Side-chain swaps in a nanobody directed at an Hpt domain

The target was the Hpt domain-containing protein of Treponema parvum, modelled with this sequence: MDLQILDVKQAMDMVDNDESLFTILLEGFLTDTQFDKDRLAELIKQKKFEEAASSVHRVKGAARQLCAQQLAAKGQELEDLLRRKSDEDAALKAKEFFDLYDKTRKIMSDELRRLK

The starting binder was this nanobody, numbered sequentially rather than by an antibody scheme: QVKLEESGGGLVQAGRSLRLSCAASEHLESLFLVGWFRQAPGKERESVAVILVSTGRTSYADSVKGRFTISRDNAKKTLYLQMNSLKPEDTAVYYCAALSWDSPKLFSWGQGTQVTVSS

A model of the two together, with the target as the first chain:
Amino acid sequence: MDLQILDVKQAMDMVDNDESLFTILLEGFLTDTQFDKDRLAELIKQKKFEEAASSVHRVKGAARQLCAQQLAAKGQELEDLLRRKSDEDAALKAKEFFDLYDKTRKIMSDELRRLK
Amino acid sequence: QVKLEESGGGLVQAGRSLRLSCAASEHLESLFLVGWFRQAPGKERESVAVILVSTGRTSYADSVKGRFTISRDNAKKTLYLQMNSLKPEDTAVYYCAALSWDSPKLFSWGQGTQVTVSS
Repeated sequence: MDLQILDVKQAMDMVDNDESLFTILLEGFLTDTQFDKDRLAELIKQKKFEEAASSVHRVKGAARQLCAQQLAAKGQELEDLLRRKSDEDAALKAKEFFDLYDKTRKIMSDELRRLK
Repeated sequence: QVKLEESGGGLVQAGRSLRLSCAASEHLESLFLVGWFRQAPGKERESVAVILVSTGRTSYADSVKGRFTISRDNAKKTLYLQMNSLKPEDTAVYYCAALSWDSPKLFSWGQGTQVTVSS
């Protein structure tokens, strides 16, 4: 079973089909979970793995709450790598996470526009 | 898991006011979203007012706009709902709710406080 980038049906079910609440949660992700990609890349470069993992953990949690399944899964993978204090493939995994984060934001923005 | 406890409910005449309070076990600024929900007899639970914690943005149900105000006191770890111009249709159990960044559950809920508005 393929993970979805944004599982709108599941997210709506979890908020009891409250479109207003879902709209607010989407807005919250797009505006409040600001993710500084350059800072994360720098933290990994400096081997500050705990700080890097905490940044990823926050975005992963928000993605999970909104049923952005792929971003949550990729974020978990990257967080686990960083908490092992391994720089093995950390830069590559971070890039994959960045690319998916951007794609996820676009899909959430499109969904927000549809609901308005 | 954040623990939430509501207070301030009661019986009140239509047109009057009540203020609900919600004490949280954690600092409110560490949460993603906080808010008030209500459930009237025989109806599904609905959101009443919510705050996005990091920006302070609020959203209200259409039925309460202009009458209800959500606010918070971060120092006291307390969320408030000021309910003015109460109507009989506002009668419900009111729940304080919070959403954290890494909770395994979508929302943490208080036990609820009854608000009854008589005509």

All structures and binding effects described here were predicted by computation, and none was measured.

The first variant changed Trp101 to Asp in the binder's CDR3 loop, and it underperformed the starting design in silico. Trp101 had rested against target Arg58 and Ala62, whereas the variant could not be placed reliably on the target. A negative charge near the arginine was apparently no substitute for a broad aromatic ring.

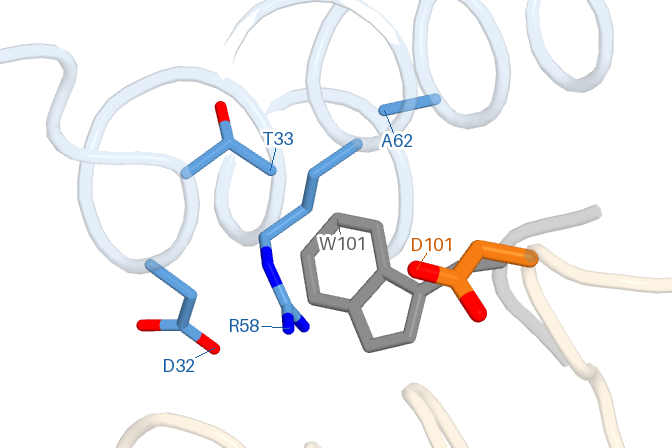
Trp101 to Asp, overlaid on the earlier pose, with the old side chain gray, the new one orange and target Asp32, Thr33, Arg58 and Ala62 blue. Throughout, dashed lines are the polar contacts of just the one model drawn; the text follows the consensus of the predictions, so the two can differ.

Leu33 to Tyr in CDR1, together with Ser100 to Thr in CDR3, reduced predicted binding. Leu33 had only grazed target Leu21, Ile24 and Leu25, as Ser100 had target Gln65. Tyrosine may have been too bulky there, but no dependable pose emerged to show it. The starting design remained the incumbent.

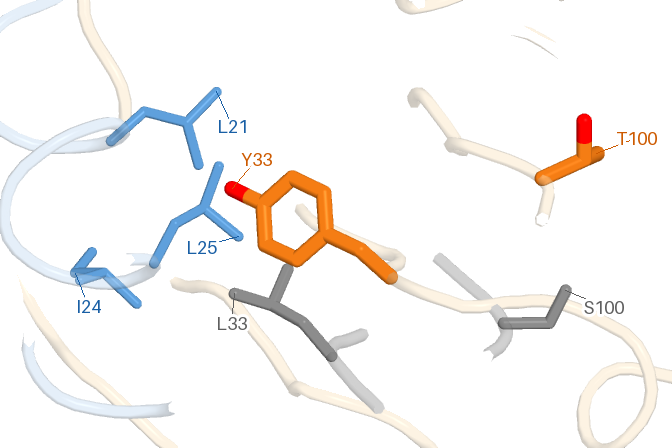
Leu33 to Tyr and Ser100 to Thr, with target Leu21, Ile24 and Leu25.

With Ser103 to Ala and Leu106 to Gly, both in CDR3, the modelled interface improved greatly, and this variant became the incumbent. Leu106 had leaned on target Met14 and Gln65; Gly106 instead made a backbone hydrogen bond to Gln65, while position 103 lost one. Binder Leu33, Leu99 and Trp101 gained packing, though Val50 lost some. Smaller side chains may have let the loop settle better, but neither swap could be credited alone.

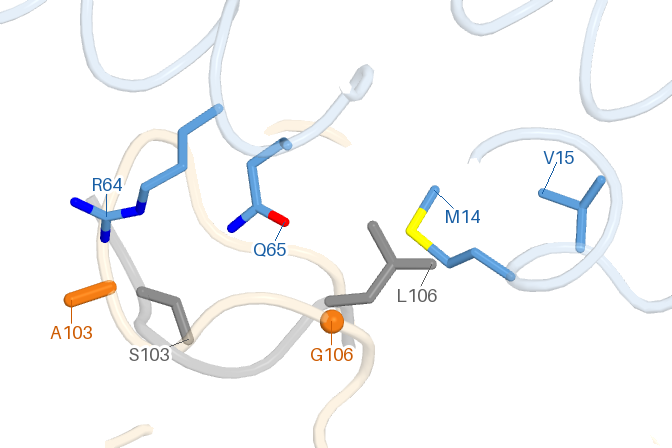
Ser103 to Ala and Leu106 to Gly, with target Met14, Val15, Arg64 and Gln65.

Trp101 to Tyr, made alone, was predicted to be helpful and was carried forward. The tryptophan had covered target Asp32, Thr33, Arg58 and Ala62. Tyrosine lay against Arg58, Gly61 and Ala62, hydrogen bonded to Arg58 and made a backbone hydrogen bond to target Arg64. Binder Phe32 also reached target Ala62 and Gln65, although some contacts elsewhere lapsed. A smaller ring with a polar tip seemed to suit this partly charged patch.

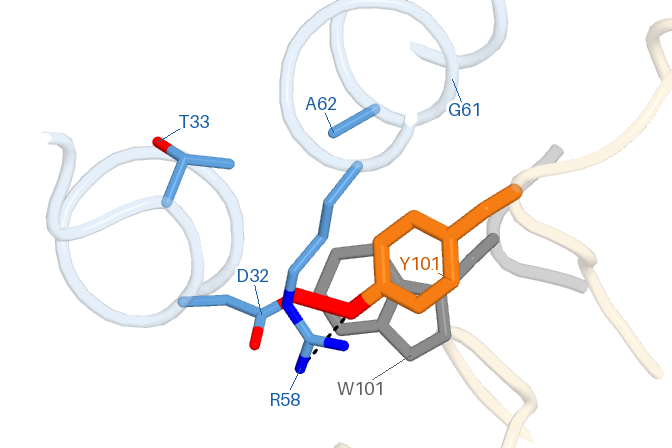
Trp101 to Tyr, with target Asp32, Thr33, Arg58, Gly61 and Ala62.

The next variant combined Leu33 to Val with Gly106 to Leu and was far less likely to bind than the incumbent, by the model. The shorter valine scarcely reached target Leu25, and the restored leucine gave up the backbone hydrogen bond to target Gln65. Binder Ala103 picked up such a bond, but Lys105 lost its bond to target Gln10. Either swap could have been responsible.

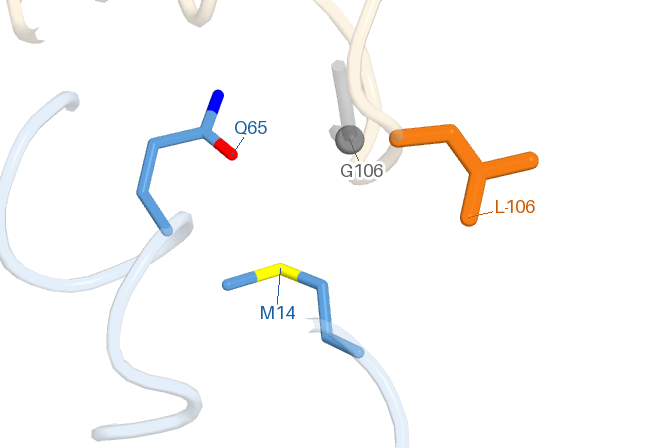
Gly106 to Leu, with target Met14 and Gln65.

Ser100 to Asn and Tyr101 to Ile together sharply reduced predicted binding. Position 100 kept its backbone hydrogen bond to target Gln65. Isoleucine still touched target Arg58 and Gly61, but lost Ala62 and the hydrogen bonds to Arg58 and Arg64. This suggested that a branched aliphatic group replaced the ring poorly, though the asparagine may have contributed.

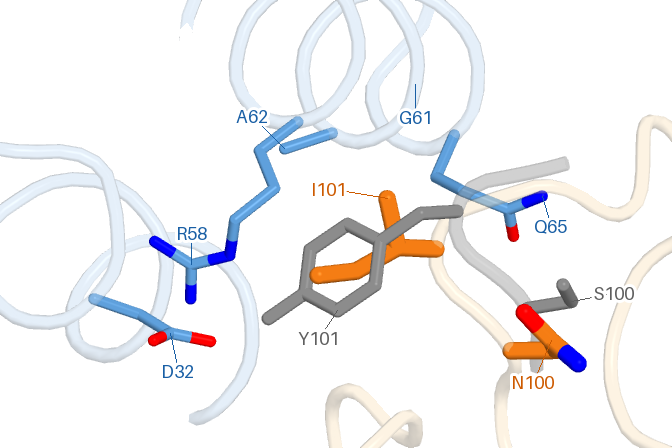
Ser100 to Asn and Tyr101 to Ile, with target Asp32, Arg58, Gly61, Ala62 and Gln65.

When Tyr101 to Lys was paired with Phe107 to Trp in CDR3, the modelled interface deteriorated badly. Neither new residue held a lasting contact, so the packing of Phe107 against target Leu21 vanished along with the tyrosine's interactions, and the binder shifted. Lysine may have been repelled by the target's arginines, and tryptophan may have been too large for its site.

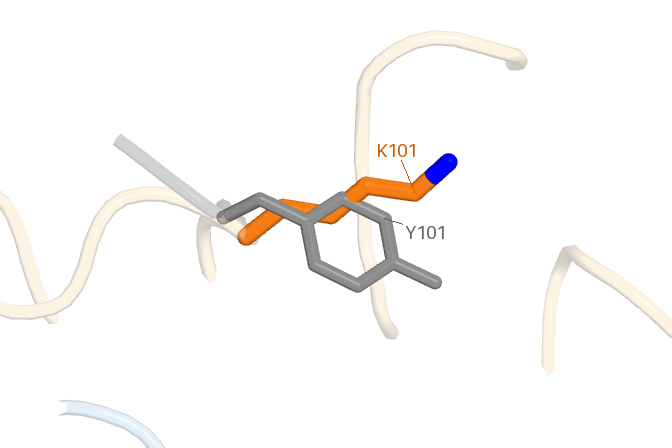
Tyr101 to Lys, with the old binder overlaid on the new pose and no target residue near enough to draw.

A variant carrying Asp102 to Glu and Gly106 to Val, both in CDR3, underperformed by a wide margin in silico. Glutamate preserved the hydrogen bond to target His57 and added a backbone bond to target Gln65. Valine lost the glycine's bond to Gln65, and binder Tyr101 lost its bond to target Arg64. A preference for glycine at 106 was a plausible reading, though not an isolated one.

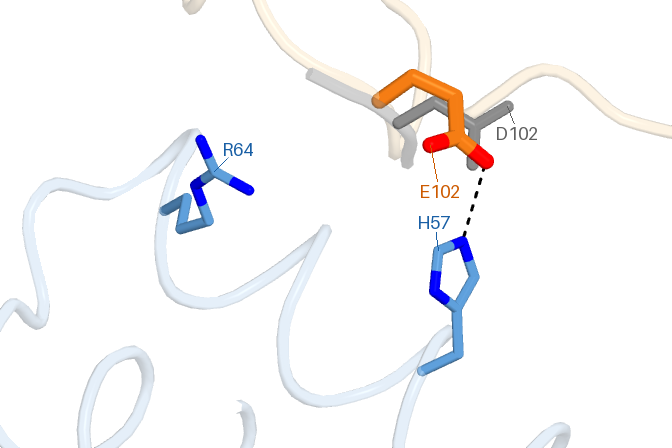
Asp102 to Glu, with target His57 and Arg64.

The CDR3 pair Leu99 to Ala and Asp102 to Asn was predicted to be very harmful. Asparagine still hydrogen bonded to target His57, but alanine no longer reached target Leu25. Binder Phe107 gained contact with that leucine, while Phe32 parted from target Gln65. Lost hydrophobic bulk at 99 was a likely cause, although the charge at 102 could also have mattered.

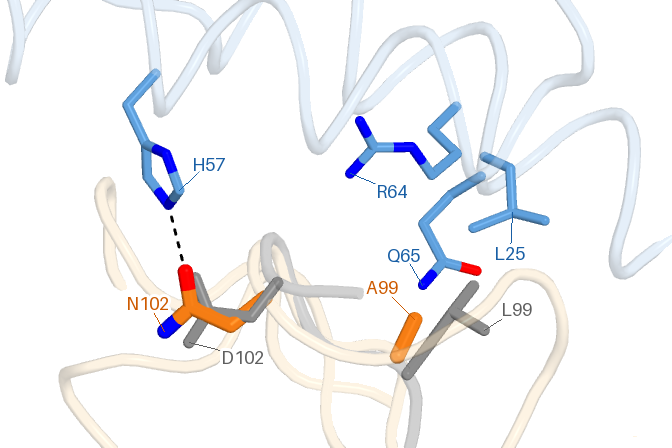
Leu99 to Ala and Asp102 to Asn, with target Leu25, His57, Arg64 and Gln65.

In CDR2, Val53 to Gly and Thr55 to Ser improved predicted binding and gave a new incumbent. Val53 had lacked a stable contact, and Thr55 had merely brushed target Thr31. Ser55 now hydrogen bonded to target Asp32 through both backbone and side chain, with Gly53 just touching it. Binder Phe32, Leu33 and Leu52 gained packing against target Leu66, Leu21 and Ile24, respectively. Glycine's flexibility may have helped turn the serine toward the carboxylate.

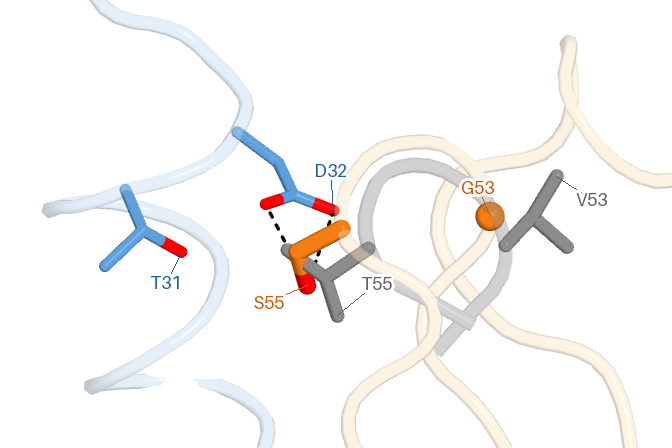
Val53 to Gly and Thr55 to Ser, with target Thr31 and Asp32.

Ser55 to Gly with Tyr101 to Asp left the nanobody much less likely to bind, by the model. Glycine forfeited both hydrogen bonds to target Asp32. Where tyrosine had covered target Thr33, Arg58, Gly61 and Ala62, aspartate only skimmed Gly61 and Gln65. A new salt bridge from binder Arg57 to target Asp32 apparently could not offset losses in two loops.

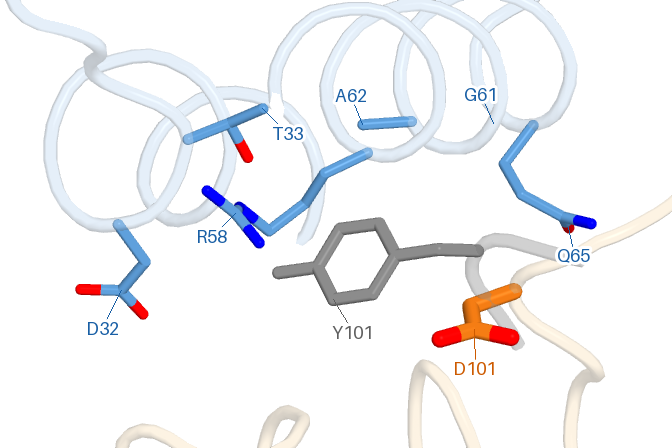
Tyr101 to Asp, with target Asp32, Thr33, Arg58, Gly61, Ala62 and Gln65.

Combining Tyr101 to Phe with Phe107 to Ile greatly reduced predicted binding. Phe101 retained the ring's packing but not its hydrogen bond to target Arg58. Ile107 met target Met14 instead of Leu21, which binder Leu33 also released, and binder Ser54 came away from target Asp32. Poorer coverage of Leu21 offered one explanation, and the missing hydrogen bonds another.

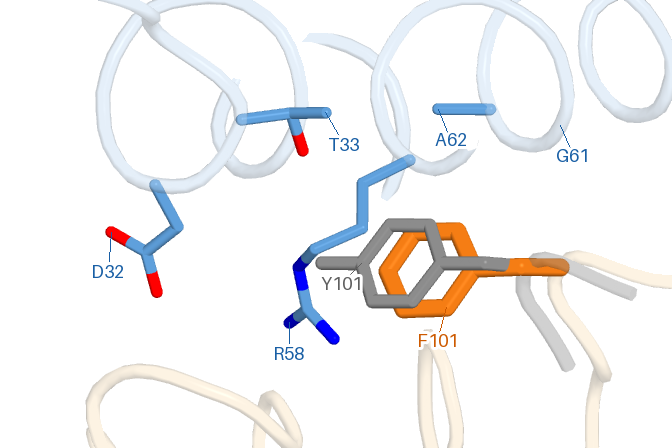
Tyr101 to Phe, with target Asp32, Thr33, Arg58, Gly61 and Ala62.

The variant with Ser54 to Lys in CDR2 and Tyr101 to Asp underperformed the incumbent in silico. Lysine stayed against target Asp32 without the serine's backbone hydrogen bond. Asp101 this time formed a salt bridge with target Arg58 and touched Gly61 and Ala62, but not Thr33. Even a paired charge seemed not to repay the loss of the ring.

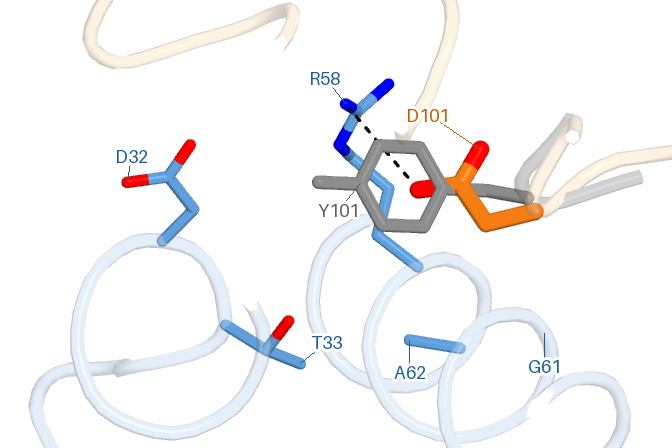
Tyr101 to Asp, with target Asp32, Thr33, Arg58, Gly61 and Ala62.

Ser54 to Arg and Tyr101 to Arg were together predicted to be strongly harmful. Arg54 lay against target Asp32 but brought its positive charge close to target Arg58. Arg101 exchanged the tyrosine's contacts for a hydrogen bond between its backbone and that of target Ala62. Repulsion and lost packing probably both contributed.

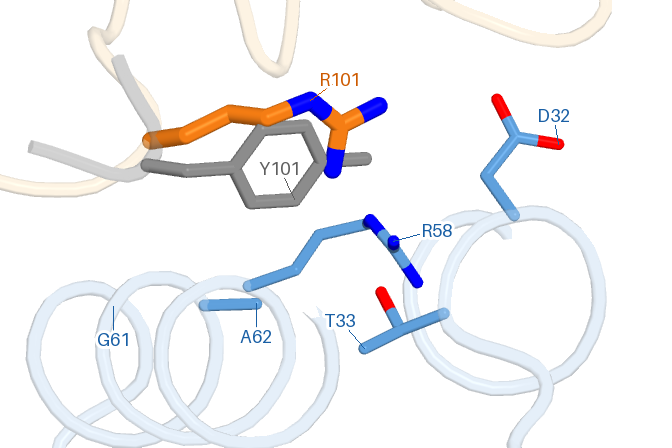
Tyr101 to Arg, with target Asp32, Thr33, Arg58, Gly61 and Ala62.

After Phe32 to Tyr in CDR1 and Ser100 to Thr, predicted binding was essentially unchanged, and the incumbent stood. Tyr32 kept contact with target Leu25, Gly28, Ala62 and Gln65, trading Phe29 and Leu66 for a hydrogen bond to the backbone of Leu25. Thr100 preserved the backbone bond to target Gln65. The polar gain may have balanced the hydrophobic loss.

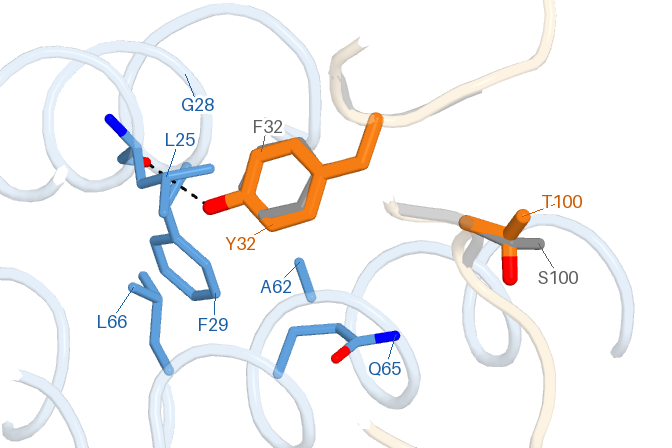
Phe32 to Tyr and Ser100 to Thr, with target Leu25, Gly28, Phe29, Ala62, Gln65 and Leu66.

Ser54 to Glu with Tyr101 to Phe was predicted to be harmless, but brought no clear gain and was not kept. Glu54 retained the serine's contacts with target Asp32, despite their like charges, and formed a salt bridge with target Arg58. Phe101 packed as tyrosine had, losing the hydrogen bond to Arg58 but making a backbone bond to target Arg64. The hydroxyl thus appeared dispensable, at least alongside Glu54.

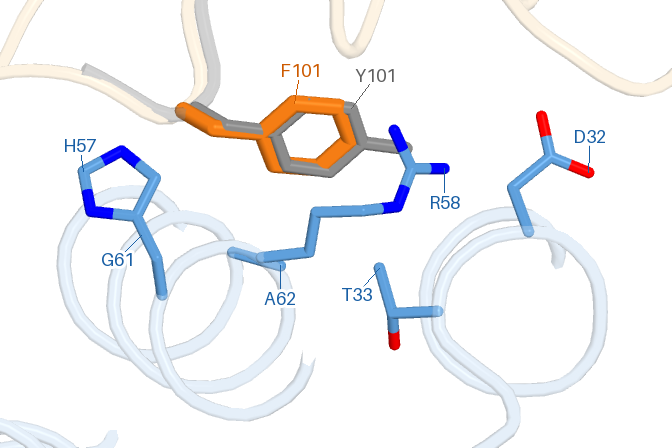
Tyr101 to Phe, with target Asp32, Thr33, His57, Arg58, Gly61 and Ala62.

With Phe32 to Gly in CDR1 and Leu52 to Asn in CDR2, the modelled interface deteriorated severely. Phe32 had spanned target helices from Leu25 and Phe29 across to Leu66, and Leu52 had covered target Ile24, Gly28 and Asp32. Their replacements made only glancing contacts, the pose moved, and binder Arg57 lost its salt bridge to target Glu27. The pair had probably removed much of the hydrophobic core of the interface.

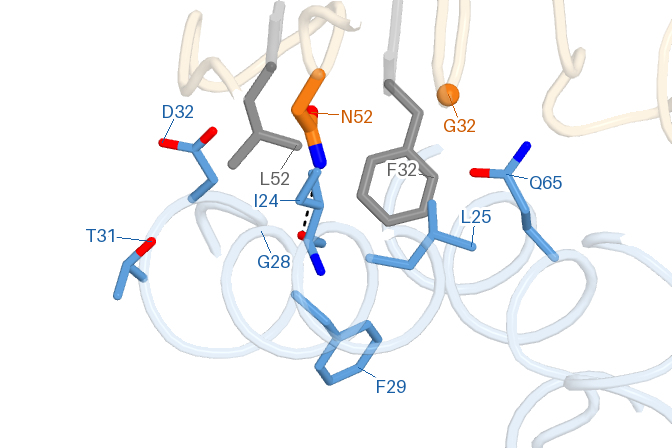
Phe32 to Gly and Leu52 to Asn, with target Ile24, Leu25, Gly28, Phe29, Thr31, Asp32 and Gln65.

Ser54 to Phe and Phe107 to Val gave a variant far less likely to bind, by the model. Phe54 settled against target Arg58, abandoning the serine's contacts with Asp32. Val107 hardly reached target Leu21, and binder Leu33 lost its hold there too. This echoed the other swaps at 107, although each had come with a second change.

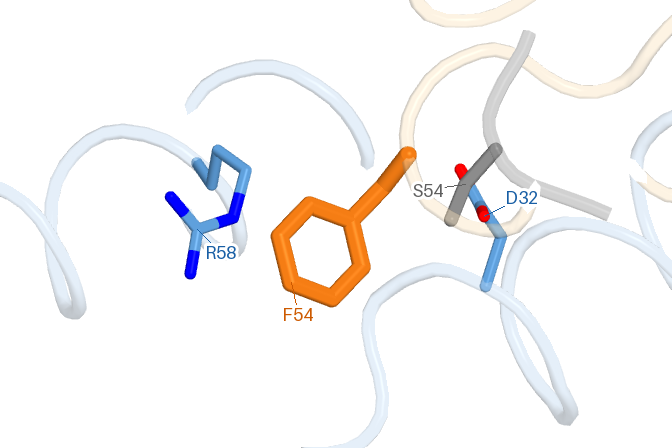
Ser54 to Phe, with target Asp32 and Arg58.

The best design overall was therefore the incumbent carrying Val53 to Gly, Thr55 to Ser, Trp101 to Tyr, Ser103 to Ala and Leu106 to Gly. It far outperformed the starting nanobody in silico, and its interface was predicted with confidence.

Its sequence was: QVKLEESGGGLVQAGRSLRLSCAASEHLESLFLVGWFRQAPGKERESVAVILGSSGRTSYADSVKGRFTISRDNAKKTLYLQMNSLKPEDTAVYYCAALSYDAPKGFSWGQGTQVTVSS

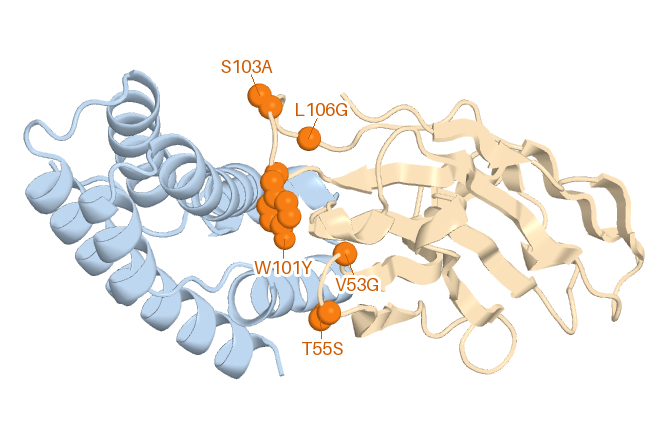
The final complex, with the target pale blue, the binder pale orange and the side chains that differ from the start as orange spheres.

Taken together, the predictions favored a binder that covered the target's helices with large hydrophobic side chains. Binder position 32 suited phenylalanine or tyrosine, supported by leucines at 33, 52 and 99 around target Leu21, Ile24 and Leu25, and by Phe107 against Leu21. Binder position 101 called for an aromatic ring over target Arg58, Gly61 and Ala62, with tyrosine preferred to tryptophan and phenylalanine tolerated in one pairing. Only that position was varied alone, so the other preferences were inferred from paired swaps and contacts.

Around this core, the predictions favored small loop residues: Gly53 and Ser55 beside target Asp32, and Ala103 and Gly106 beside target Gln65. Polar links from binder Arg57 to target Glu27 and from binder Asp102 to target His57 persisted in the best design. The changes to avoid, by the model, were a non-aromatic residue at 101, leucine or valine at 106, positive charge near target Arg58, replacement of Phe107, and loss of hydrophobic bulk at 32, 52 or 99.